Designing a minibinder against a DUF2493 domain-containing protein

The site on this DUF2493 domain-containing protein poses a problem of mixed chemistry. It offers a tryptophan, a proline and several glycines and alanines, the sort of surface that a partner can cover with nonpolar side chains. Among them lie arginines, a lysine and small polar groups, which are costly to take out of water unless they find new partners. A binder has to accommodate both kinds of surface at once.

The target sequence is: MDTTADAHNDRSQPDHPADGLSVIVAGSRSILNCLSRDGQRRIVAEAIDRSGFAVAEIVSGTARGVDQLGEDWATQRGIPVERFPADWNTHGKAAGPIRNEKMAEYADALVAIRVNGSAGTGDMIDTGTDVLGTDRVHRVPVTSSE

The starting design, a helical minibinder of 70 residues, is: GSKELIEELEELLAENPSAGKNKKKIKEAVKEIRELSKDDPKLKGKAYKLLWEYQEDPELIEEFVKELEQ

All structures here come from models, and every effect on binding is predicted from those modelled interfaces, with nothing measured.

At the start, the binder's third helix supplies much of the contact. Its Tyr48, Lys49 and Trp52 gather around target Trp88, Glu53 rests on target Ala63, and Tyr54 hydrogen bonds to target Arg29, which also forms a salt bridge with binder Glu10. The binder's next loop brings Glu56 to target Ser30 and Ser118, and its fourth helix sets Pro58 against target Ala119 and Val65 against target Lys93. Each candidate is made from the best design so far, the incumbent, and compared with it.

The first candidate is E56D, and computed binding stays about level. Binder Glu56 hydrogen bonds to target Ser30 and leans on Ser118. Aspartate keeps the charge but is one methylene shorter, and in this model it loses the hydrogen bond and only grazes Ser118. That loss has little apparent cost, and the starting design remains the incumbent.

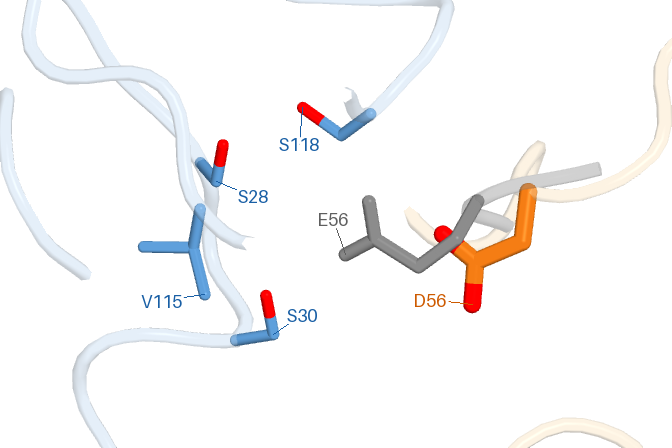
E56D is shown near target Ser28, Ser30, Val115 and Ser118, with the old side chain in gray, the new one in orange and target residues in blue. The close-ups each come from a single predicted structure, whose polar contacts are dashed; the text goes by what most predictions agree on, which may be fewer bonds.

With K49R, computed binding is essentially unchanged. Lysine and arginine at this third-helix position both lie against target Trp88. Each offers a long aliphatic stem and a positive tip, which are reasonable neighbours for an aromatic ring. The mutation is not kept.

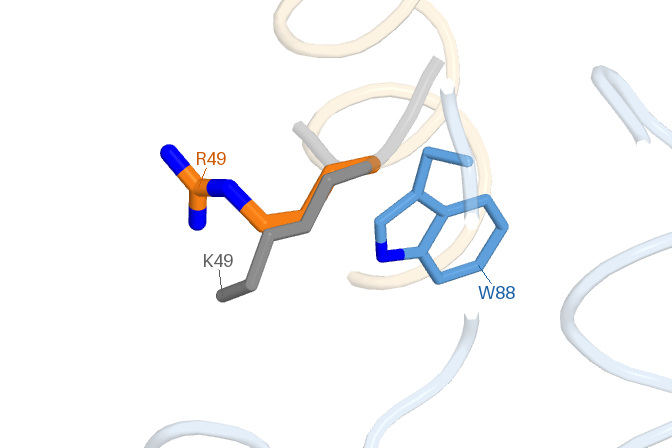
K49R is shown beside target Trp88.

Y48L/K49A sends computed binding down. Binder Tyr48 spans target Trp88, Gly92 and Lys93, while Lys49 adds to the cover on Trp88. The candidate has no reliable docked arrangement, so its new contacts are unknown. Trading a flat ring for leucine and a long chain for a methyl group probably leaves Trp88 less well covered, though the two effects cannot be separated.

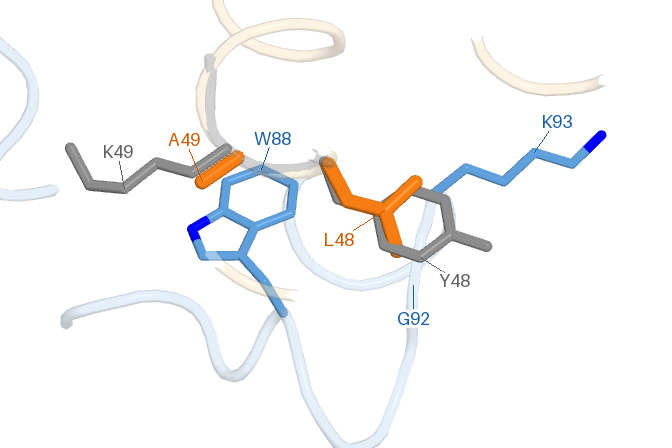
Y48L/K49A is laid onto the earlier design's pose, with target Trp88, Gly92 and Lys93.

Next comes K42R, which makes no real difference to computed binding. Position 42 lies early in the binder's third helix, and either side chain only brushes target Asn89. A swap that preserves charge at the edge of the interface has little to disturb, and the incumbent stands.

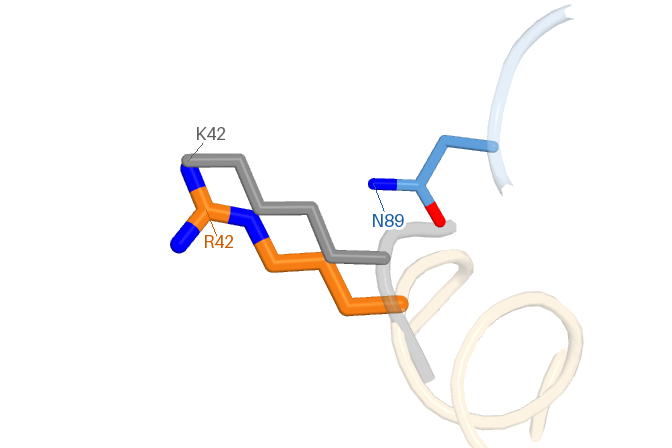
K42R is shown near target Asn89.

For P41Y/E53L, computed binding drops sharply. Binder Pro41 makes only glancing contact with target Asn89, and Glu53 sits against Ala63. The model cannot place the candidate with confidence. Proline often suits the start of a helix, so tyrosine may unsettle that turn, while leucine removes a negative charge facing a site rich in arginine. Either could be responsible.

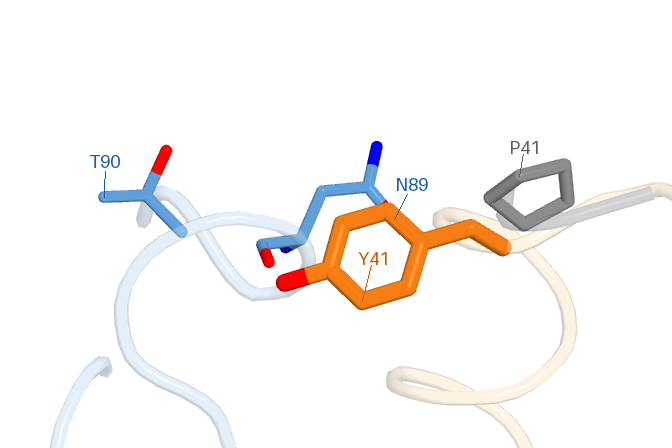
P41Y is laid onto the earlier design's pose, near target Asn89 and Thr90.

Y48N/E56Q takes computed binding far down. No dependable pose remains to replace the contacts of binder Tyr48 with target Trp88, Gly92 and Lys93, or of Glu56 with Ser30 and Ser118. Asparagine is small and polar, a poor substitute for an aromatic face. Glutamine can still hydrogen bond but has no charge, and its share of the loss is unknown.

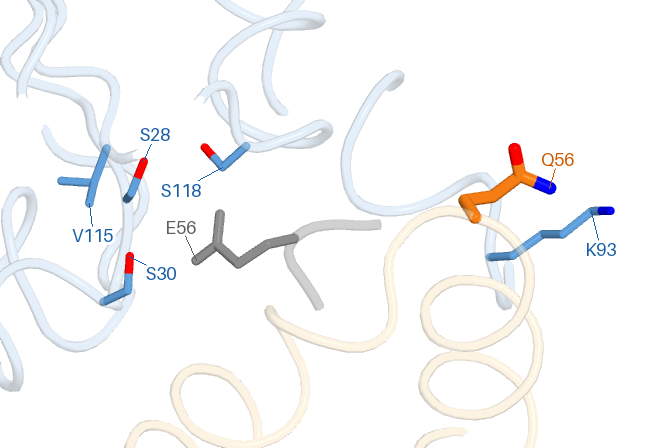
E56Q is laid onto the earlier design's pose, with target Ser28, Ser30, Lys93, Val115 and Ser118.

Under E56D/I61Q, computed binding goes up. This time binder Asp56 retains both the hydrogen bond to target Ser30 and the contact with Ser118. In the fourth helix, Ile61 has no consistent contact with the target, whereas Gln61 just reaches Ala119. Since E56D alone is neutral, the gain seems to need Gln61, by itself or together with Asp56. Such a light touch hardly explains it, although the new side chain might help the nearby loop settle. This candidate becomes the incumbent, and both mutations carry forward.

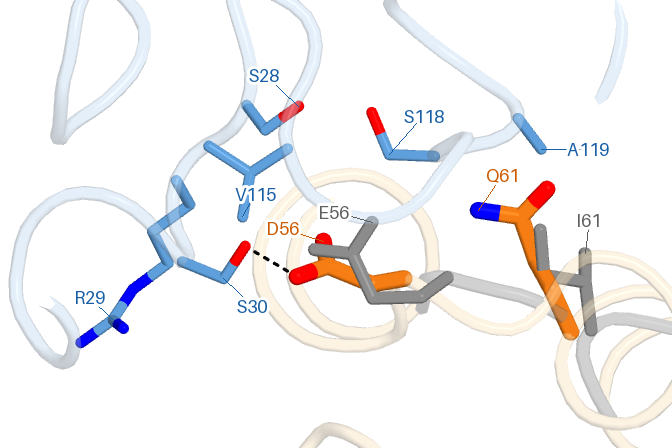
E56D/I61Q is shown with target Ser28, Arg29, Ser30, Val115, Ser118 and Ala119.

V65I leaves computed binding about where it was. Valine and isoleucine in the binder's fourth helix both rest against target Lys93, whose hydrocarbon stem can serve as a nonpolar surface. The extra carbon appears to be tolerated without adding anything useful, so Val65 stays.

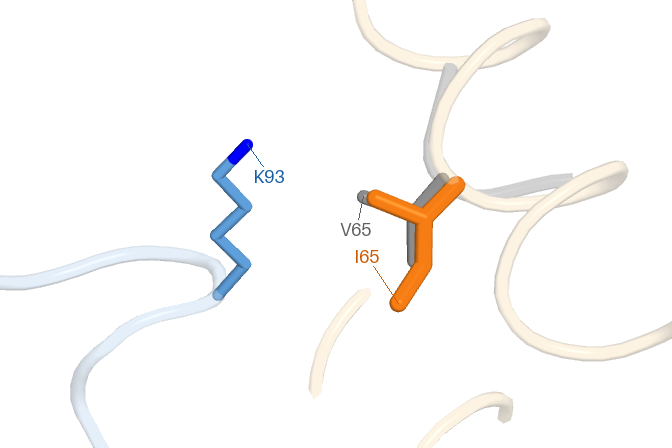
V65I is shown against target Lys93.

After W52L/D56R, computed binding falls steeply. In the incumbent, binder Trp52 stretches across target Trp88, Gly96, Pro97, Gly120 and Asp123. Glycines expose the backbone, giving a broad ring somewhere to lie, and leucine cannot cover the same area. Arginine at 56 meanwhile replaces a small hydrogen-bond acceptor for target Ser30 with a long, positive donor. Both are plausible liabilities, and the candidate has no convincing pose to help distinguish them.

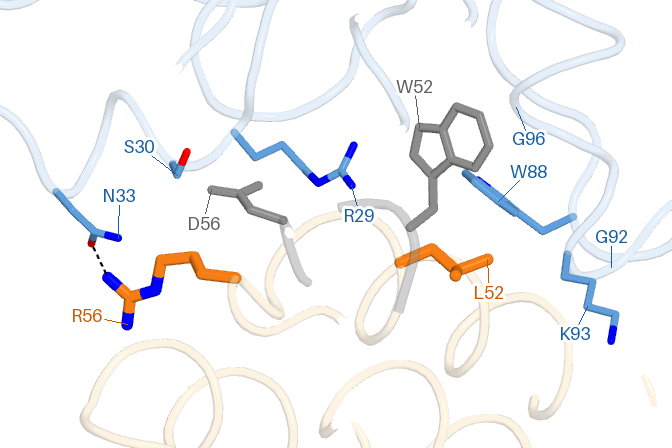
W52L/D56R is shown with target Arg29, Ser30, Asn33, Trp88, Gly92, Lys93 and Gly96.

The pair S18I/E69S brings a large decrease in computed binding. Binder Ser18 sits in a loop with no lasting target contact. Glu69, near the end of the fourth helix, lies along target Lys93 in the incumbent and forms a salt bridge with it. Serine has neither the charge nor the reach for that role, which may be why the docking becomes uncertain. A bulky isoleucine could also be distorting the loop.

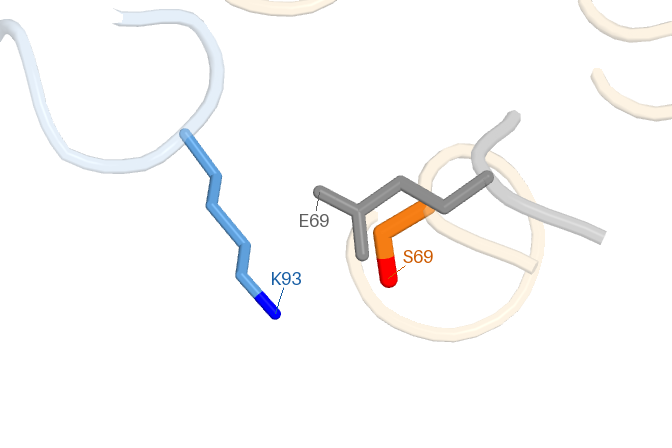
E69S is shown near target Lys93.

With Y48S/P58V, computed binding goes down a long way, and no trustworthy pose emerges. Serine removes the ring that binder Tyr48 lays over target Trp88, Gly92 and Lys93, and valine replaces the proline touching Ala119. Every candidate that has replaced Tyr48 has fared worse, which suggests that the ring matters, although each also carries another mutation.

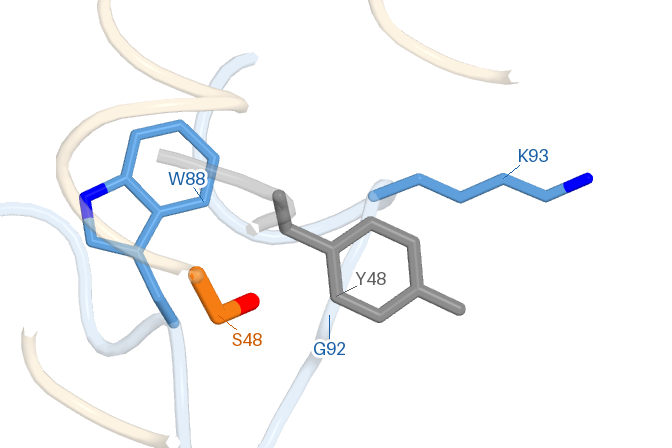
Y48S is shown with target Trp88, Gly92 and Lys93.

E10Q on its own lowers computed binding greatly. Binder Glu10, in the first helix, forms a salt bridge with target Arg64 in the incumbent, having paired with Arg29 in the starting model. Glutamine is nearly the same size and shape but neutral, and with it the model finds no secure placement. This is an informative comparison because so little else changes: the negative charge itself is probably what these arginines require.

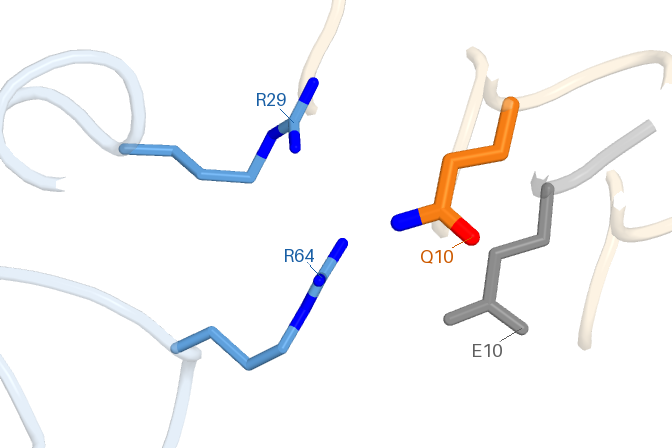
E10Q is shown near target Arg29 and Arg64.

K42N/E69W also changes two positions, and computed binding declines heavily. Binder Lys42 has only a faint contact with target Asn89 to lose, whereas Glu69 has its salt bridge to Lys93. Tryptophan could in principle lie along a lysine, but it cannot supply the opposite charge, and the candidate's pose is unresolved. Both candidates lacking Glu69 fare badly, which casts suspicion on the lost salt bridge without isolating it.

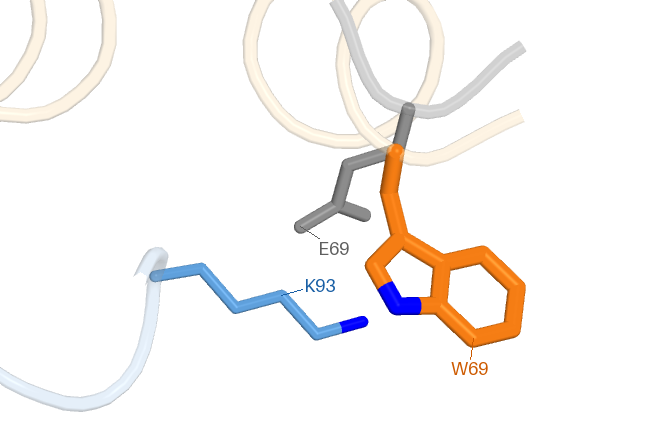
E69W is shown near target Lys93.

P58G raises computed binding. Binder Pro58, at the start of the fourth helix, presses on target Ala119, while glycine scarcely meets it. Less side-chain contact does not explain the gain. One possibility is that removing the rigid ring lets the adjoining binder loop fit the target backbone more closely. The candidate takes over as the incumbent, carrying Gly58 along with Asp56 and Gln61.

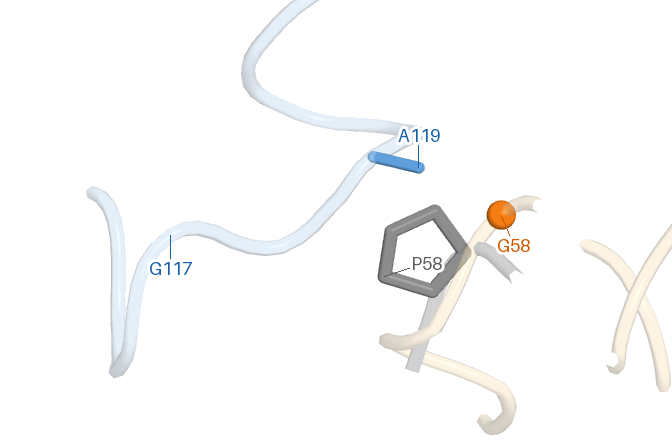
P58G is shown near target Gly117 and Ala119.

When K42R/K49R is made, computed binding goes up. Binder Arg42 skims target Asn89 as the lysine did, and Arg49 keeps the contact with Trp88. In the incumbent, Lys49 lies close to the like charge of target Arg29, an approach not seen with Arg49. Arginine is still positive, so any relief would presumably come from where its tip sits. Each mutation alone was neutral in the starting design, so the gain may depend on their pairing or on the changes adopted since. Both are kept in the new incumbent.

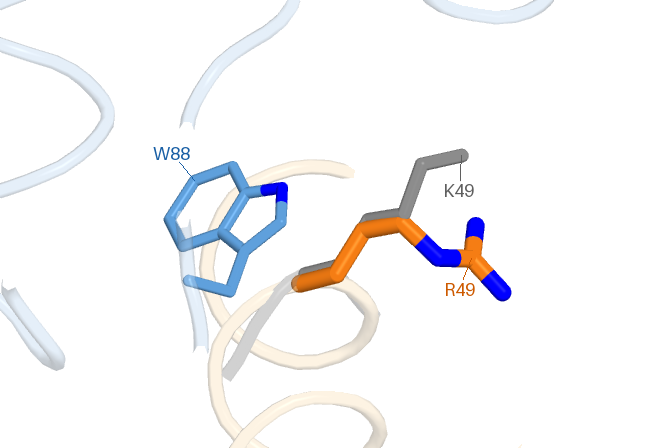
K49R is shown beside target Trp88.

E53V causes a major fall in computed binding. Binder Glu53 rests on target Ala63, and a small nonpolar neighbour might seem to invite valine, yet the candidate cannot be docked reliably. Ala63 adjoins Arg64, and Arg29 is also nearby, so glutamate may be providing favorable charge as well as reach. Valine is also less suited to a helix.

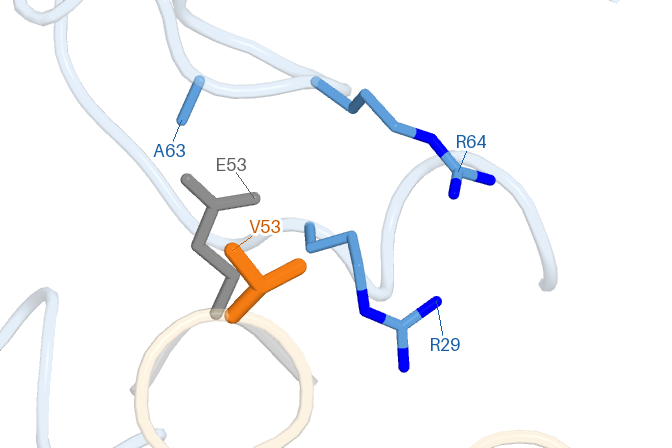
E53V is shown with target Arg29, Ala63 and Arg64.

For R49N/E53S, computed binding is far lower. Both mutations shorten third-helix side chains that meet the target, Arg49 at Trp88 and Glu53 at Ala63, and the resulting pose is uncertain. Their effects are confounded. Still, leucine, valine and serine at 53 all appear in poorer candidates, which fits a need for glutamate's charge and length better than a simple matter of polarity.

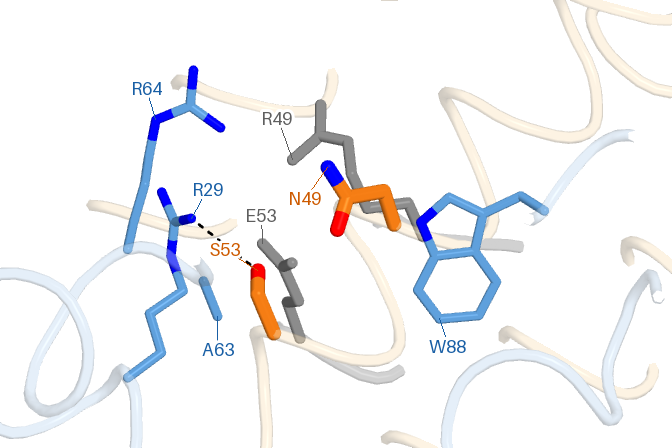
R49N/E53S is shown with target Arg29, Ala63, Arg64 and Trp88.

The best design overall carries K42R/K49R/E56D/P58G/I61Q, and its sequence is: GSKELIEELEELLAENPSAGKNKKKIKEAVKEIRELSKDDPRLKGKAYRLLWEYQDDGELQEEFVKELEQ

Its computed binding is far above that of the start, and its interface is modelled with confidence. Binder Tyr54 hydrogen bonds to both target Arg29 and Arg64, and binder Pro17 rests on target Ser30. The backbone of binder Asp56 also hydrogen bonds to that of target Ala119, consistent with a well-seated loop.

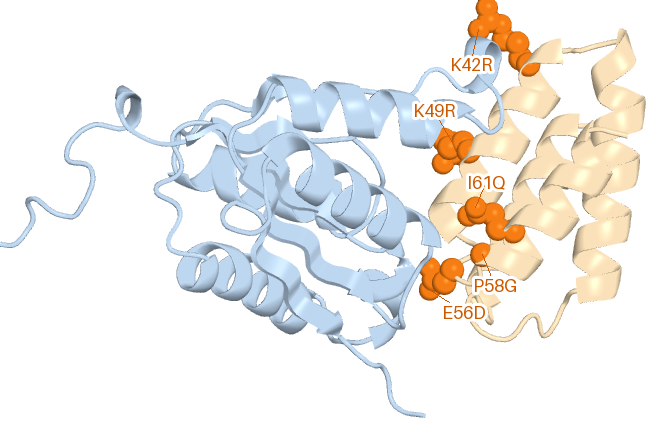
The final complex is shown with the target in pale blue, the binder in pale orange and the side chains that differ from the start as orange spheres.

For this target, the predictions favor a binder with broad aromatic side chains at 48 and 52, covering target Trp88 and the neighbouring glycines and proline, and a long side chain such as Arg49 alongside. That support comes from paired mutations, so the individual contributions are uncertain. They also favor acids facing the target's positive groups: Glu10 at Arg64 and Glu53 beside Ala63, each backed by a single mutation, and probably Glu69 at Lys93. Tyr54 supplies hydrogen bonds to the arginines, though it is never varied.

Near target Ser30, Ser118 and Ala119, the preferred combination is Asp56, Gly58 and Gln61. Position 65 accepts valine or isoleucine, and Arg42 is favored in company with Arg49. The changes to avoid, on these predictions, are shrinking the aromatic residues, shortening the side chain at 49, and neutralizing the interface acids, even with a replacement as similar as glutamine.